Q: The target is FapA, the FruA-associating protein from Cystobacterineae: MNQVEPTPQVAGWLRMRASQWLTTAQKDFNAALFARDGSEASFDRYADARSELDSAEAWALRVSEFLAHVR

The starting binder is this nanobody: EVQLVESGGRLVRTGGSLRLSCAASGSTSSLILMGWFRQAPGKEREVVALIDLREDDTWHADFVKGRFTISRDNAKNTVYLQMNSLKPEDTAVYYCAASSRNSIFSYWGQGTQVTVSS

Modelled complex:
Amino acid sequence: MNQVEPTPQVAGWLRMRASQWLTTAQKDFNAALFARDGSEASFDRYADARSELDSAEAWALRVSEFLAHVR
Amino acid sequence: EVQLVESGGRLVRTGGSLRLSCAASGSTSSLILMGWFRQAPGKEREVVALIDLREDDTWHADFVKGRFTISRDNAKNTVYLQMNSLKPEDTAVYYCAASSRNSIFSYWGQGTQVTVSS
């Protein structure tokens, strides 16, 4: 049985890490969106920022689901 | 798929030091979080330390604070647990675990035994 029950400290740390990643990814995406200038470099920065935001959102969802099942 | 292999567990005397290693292989670019857990006989598995692989932010349980330190190798997906001032109460099987974007603590090593004698 590999059940892991997080303590409140672990749960708080997980939430904080997910929230900080999401906040940074949202800021970076907005910055990349507004910095578009038609160059290939600006498109690459925008695509990378979008991918990072998607990853942060997915992780935040996994953390939320994990903590919702804690007894 | 990710495989985790722990190493470094052995018998040490009270007050001694030991460093555990966990090497991750396979689809390691998907890993977000790694950590060390331990389980003593007759007890539930408990979290010892965690590291966020994006920012190297760490968390340590209160019962090991100041004595154990989680860290990782910059060039590889290997994490370490430096264990100082060991006590008999630290005797346990130590497990490495990892989380990916799609799952939390879904990857586990086989464990490494640490025994602290008085």

Where do they meet?

A: On a mostly helical surface. The binder's CDR1 lies against target W13, W21 and W59, its CDR2 around target W13 and R17, and its CDR3 along the target helix from S55 to F66. Numbering is sequential along each chain and follows no antibody scheme. All structures and binding effects here are computed predictions, not measurements.

Q: What does binder I104→M do?

A: Predicted binding is stronger, and this candidate becomes the baseline. In CDR3, methionine rests against target W59, V63 and F66, as isoleucine does. Binder E55 gains a salt bridge to target R17 and binder F105 meets target F66, while binder V47 leaves target V10. A flexible, unbranched chain may fit this hydrophobic patch better.

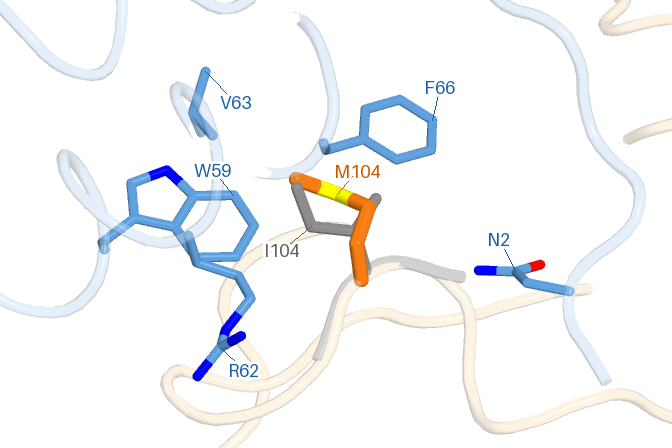
Binder I104→M beside target W59, V63 and F66, with the old side chain gray, the new one orange and target residues blue. Each close-up shows one of several predicted models, with close polar atoms joined by dashes; a bond that most other predictions lack is treated as absent in the text.

Q: And S103→Y with M104→F in CDR3?

A: Computed binding goes down, so neither is kept. Position 103 loses its faint contact with target R62. Phenylalanine keeps target W59 and F66 but trades V63 for L14, and binder R101 and F105 lose their packing on target A58 and F66, respectively. Two added rings may be hard for the loop to accommodate.

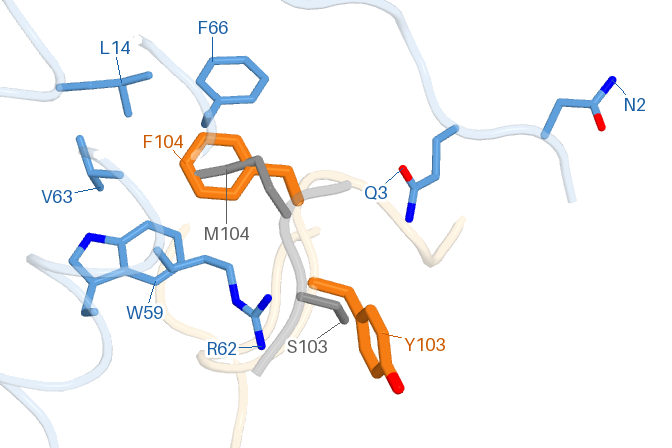
Binder S103→Y and M104→F with target L14, W59, R62, V63 and F66.

Q: What about S100→T and R101→P, in the same loop?

A: This candidate is more likely to bind, by the model, and both substitutions join the baseline. Position 100 still only grazes target W59. Proline gives up arginine's hydrogen bond to target S55 and contact with A58, but lies against target W21 and S55 and makes a backbone hydrogen bond with target W59. The loop may sit better, though neither substitution is tested alone.

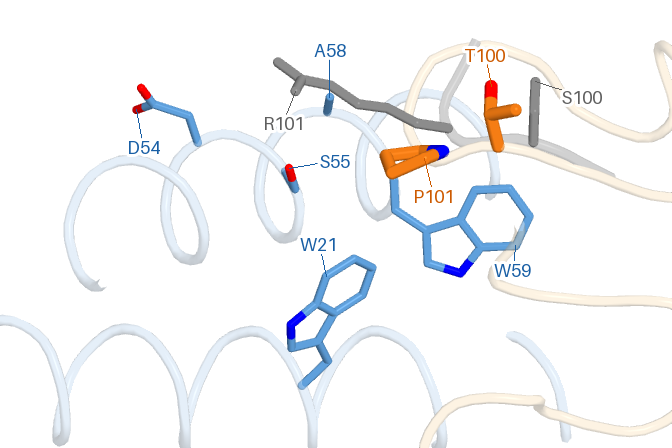
Binder S100→T and R101→P near target W21, S55, A58 and W59.

Q: How does the binder fare with L33→R, L50→D and R54→G?

A: Predicted binding is far weaker, and the baseline stands. In CDR1, R33 loses leucine's contact with target W13 and brings positive charge near target R17. In CDR2, D50 bonds with both, but G54 lets go of target W21. The pose shifts, making new framework contacts while binder D52 loses target W13 and R17. Putting charges in place of two leucines at a tryptophan is plausibly costly.

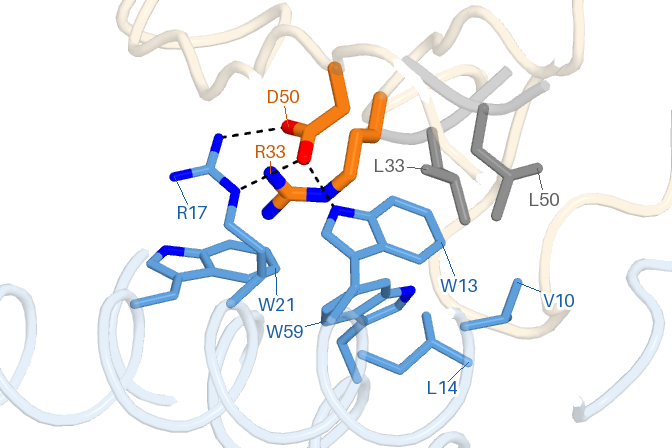
Binder L33→R and L50→D among target W13, R17, W21 and W59.

Q: Suppose the binder takes R54→I and T100→Y?

A: Computed binding drops, and both are set aside. Isoleucine keeps the contact with target W21 and removes a like charge near target R17, while tyrosine, like threonine, hardly reaches target W59. Binder D57 loses its salt bridge to target R17, but the contacts give no clear cause.

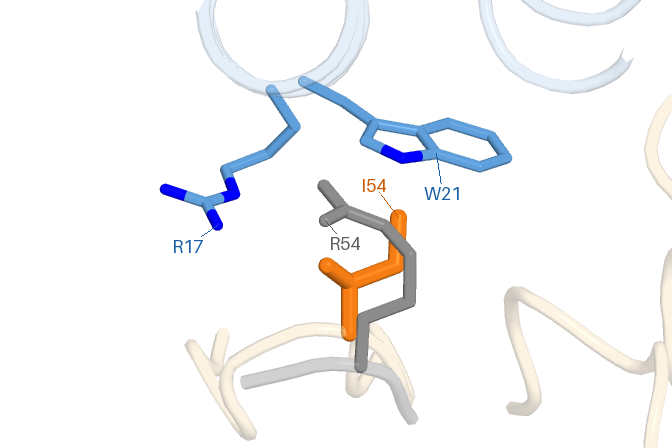
Binder R54→I beside target R17 and W21.

Q: What comes of P101→W with N102→D in CDR3?

A: The model makes this candidate far less likely to bind, so it is dropped. Tryptophan only brushes target A58, W59 and R62, losing proline's packing and backbone hydrogen bond. D102 gains a backbone hydrogen bond to target R62, apparently too little to compensate.

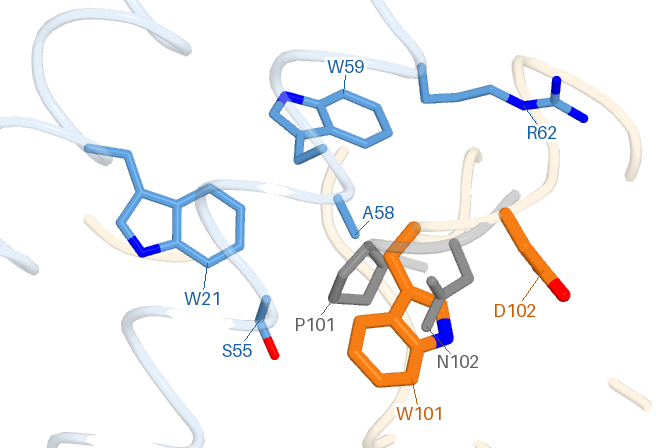
Binder P101→W and N102→D with target S55, A58, W59 and R62.

Q: And binder T58→Y with N102→Q?

A: Predicted binding is about the same, and the baseline stays. Before and after, position 58 in CDR2 just skims target W13, as position 102 in CDR3 does target A58 and R62.

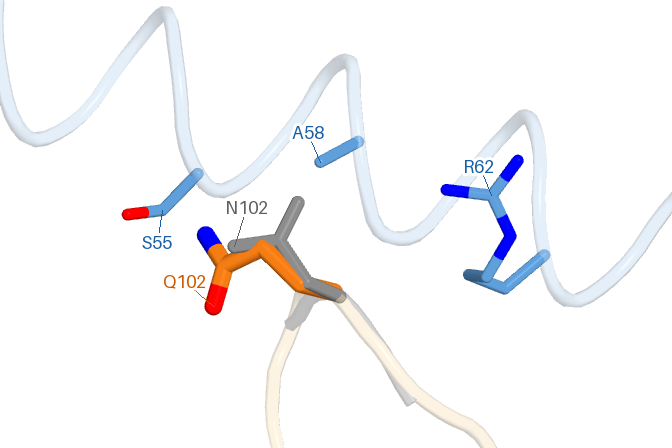
Binder N102→Q near target S55, A58 and R62.

Q: What if the binder has R54→K and M104→L?

A: Computed binding goes down; neither carries forward. Lysine stays on target W21 and forms a salt bridge with target E52. Leucine holds target W59 and F66 but misses V63, and the binder's own W59 loses target Q9. Poorer coverage of the hydrophobic patch may outweigh the added charge pair.

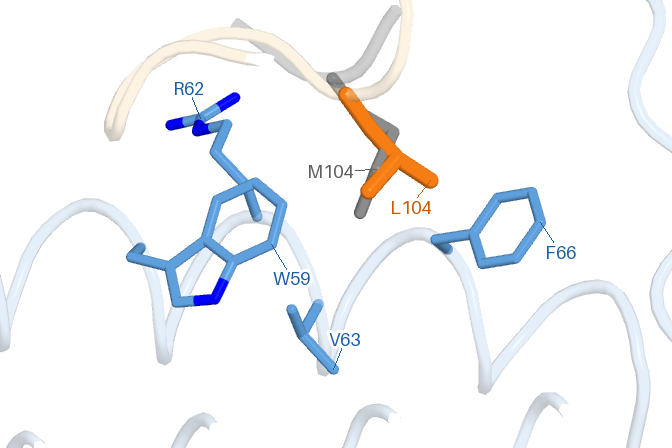
Binder M104→L beside target W59, R62, V63 and F66.

Q: How about binder I32→Y, L33→I and D57→F?

A: Predicted binding is weaker, so the baseline holds. The CDR1 pair keep their target partners, W21 and W59 for position 32, W13 and W59 for 33. In CDR2, phenylalanine still touches target R17 but cannot make aspartate's salt bridge to it or hydrogen bond to target W13. Binder P101 also loses its backbone bond. The cost cannot be pinned on one substitution.

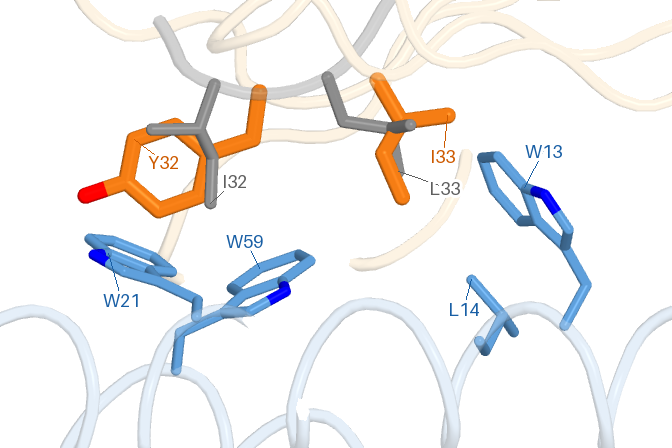
Binder I32→Y and L33→I with target W13, L14, W21 and W59.

Q: What does binder D57→E do alone?

A: Computed binding is essentially unchanged, and aspartate stays. Glutamate lies against target R17 without the salt bridge or the hydrogen bond to target W13, which suggests those bonds are dispensable here.

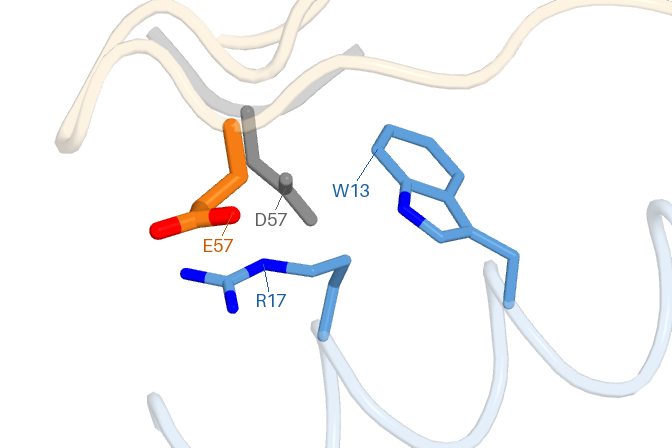
Binder D57→E beside target W13 and R17.

Q: And I32→V, N102→Y and F105→L together on the binder?

A: Computed binding goes up, and all three enter the baseline. Valine keeps CDR1 against target W21 and W59. In CDR3, glancing contacts become close ones, with tyrosine on target A58 and leucine on target F66. Binder L33, P101 and M104 add packing on target L14, W59 and R62, respectively. A snugger overall fit is the likely reason, with no single substitution isolated.

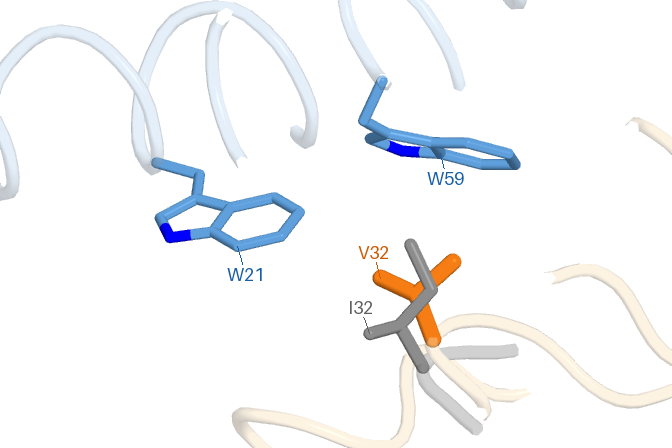
Binder I32→V beside target W21 and W59.

Q: What happens with binder R54→M and M104→S?

A: Binding is far less likely, by the model, and the candidate is discarded. In the baseline, R54 touches target W21 and pairs with target E52, while M104 covers target W59, R62, V63 and F66. The candidate cannot be placed reliably, so its contacts are unknown. Removing both a charge and a large nonpolar surface may leave too little to hold it.

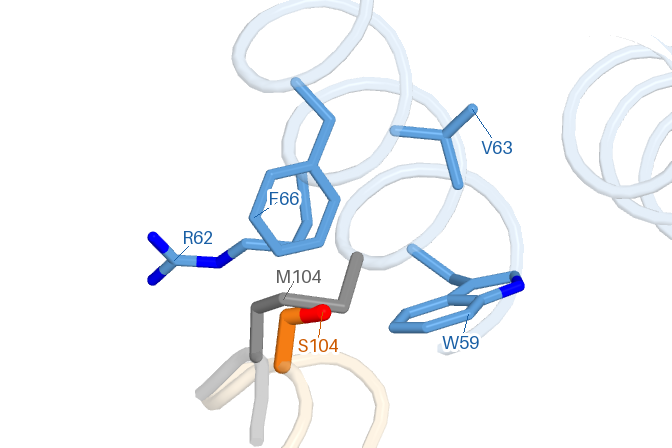
Binder M104→S with target W59, R62, V63 and F66.

Q: What about binder I51→E, Y102→K and L105→E?

A: Predicted binding is much weaker, and none is kept. Position 51 in CDR2 remains at the fringe of target W13. Lysine loses tyrosine's contact with target A58, glutamate leaves target F66, and binder P101 loses its backbone bond. Charged side chains probably suit those nonpolar partners poorly.

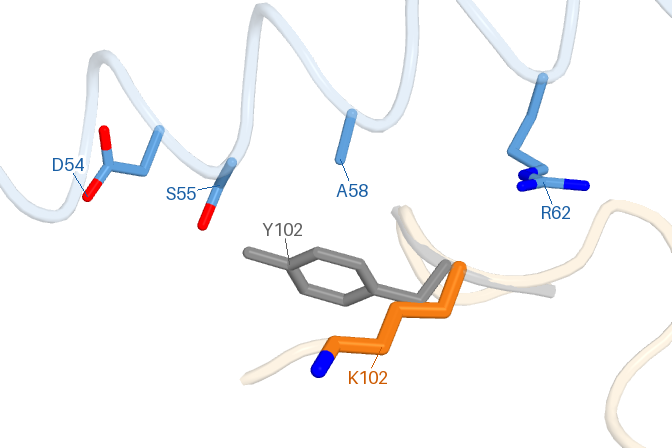
Binder Y102→K near target D54, S55, A58 and R62.

Q: What does M104→I, restoring the binder's starting residue, do now?

A: Computed binding falls, so methionine remains. Isoleucine retains target W59, V63 and F66 but loses R62, and binder P101 stops packing against target W59. Methionine's reach and flexibility again seem to help.

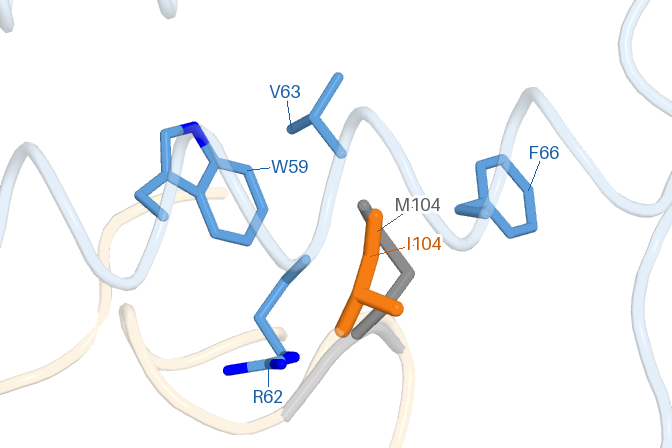
Binder M104→I beside target W59, R62, V63 and F66.

Q: And D56→G in CDR2?

A: The candidate is about as likely to bind, by the model, and the baseline is retained. Neither residue makes lasting contact with the target.

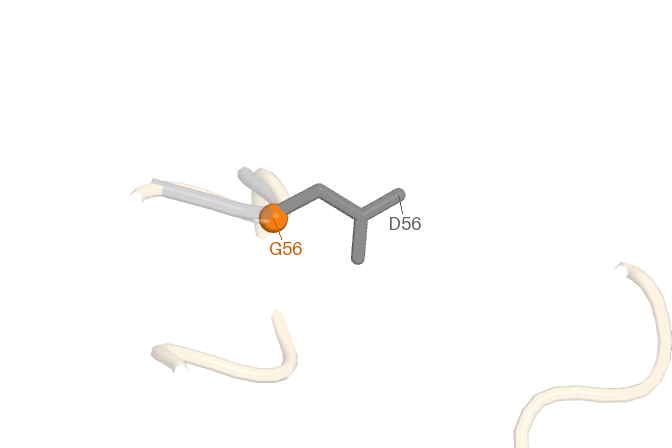
Binder D56→G, with no target residue close enough to draw.

Q: How does binder D57→E fare alongside P101→K?

A: Predicted binding holds about level, and neither is adopted. Glutamate again keeps only its packing on target R17. Lysine loses proline's contacts with target W59 but stays on target S55 and hydrogen-bonds to it, which may compensate.

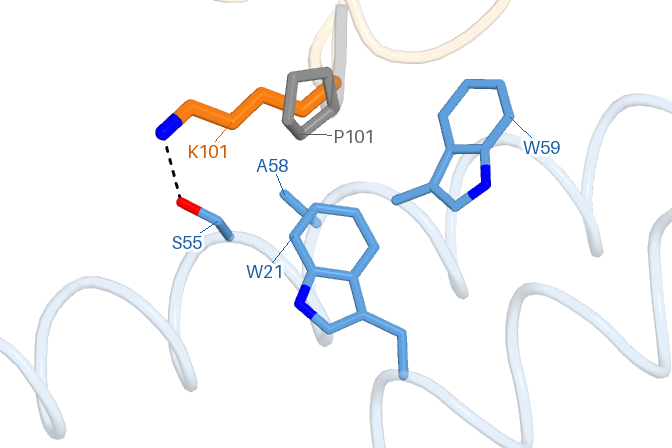
Binder P101→K near target W21, S55, A58 and W59.

Q: Which design comes out best?

A: The one carrying I32→V, S100→T, R101→P, N102→Y, I104→M and F105→L. Its predicted binding is far stronger than the starting nanobody's, and its interface is modelled with confidence: EVQLVESGGRLVRTGGSLRLSCAASGSTSSLVLMGWFRQAPGKEREVVALIDLREDDTWHADFVKGRFTISRDNAKNTVYLQMNSLKPEDTAVYYCAASTPYSMLSYWGQGTQVTVSS

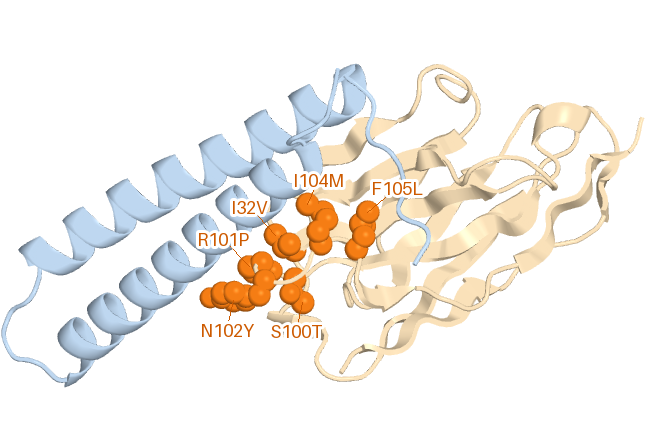
The final complex, target pale blue and binder pale orange, with side chains that differ from the start as orange spheres.

Q: So what does this target want from a binder?

A: The predictions favor nonpolar cover for its aromatic residues. The clearest preference is methionine at binder 104, against target W59, R62, V63 and F66. It beats isoleucine directly, and phenylalanine, leucine and serine appear there only in losing combinations. Binder V32 on target W21 and W59, Y102 on target A58 and L105 on target F66 are favored as a group. Proline suits binder 101, though lysine seems tolerated.

Around target W13 and R17, the favored design keeps binder L33, L50 and W59 hydrophobic and D52 and D57 acidic, with glutamate acceptable at 57. It also keeps binder R54 by target W21 and E52, although that position only ever changes alongside others. On the evidence of combined substitutions, the predictions disfavor charges at binder 33, 50, 102 and 105, and tryptophan at 101.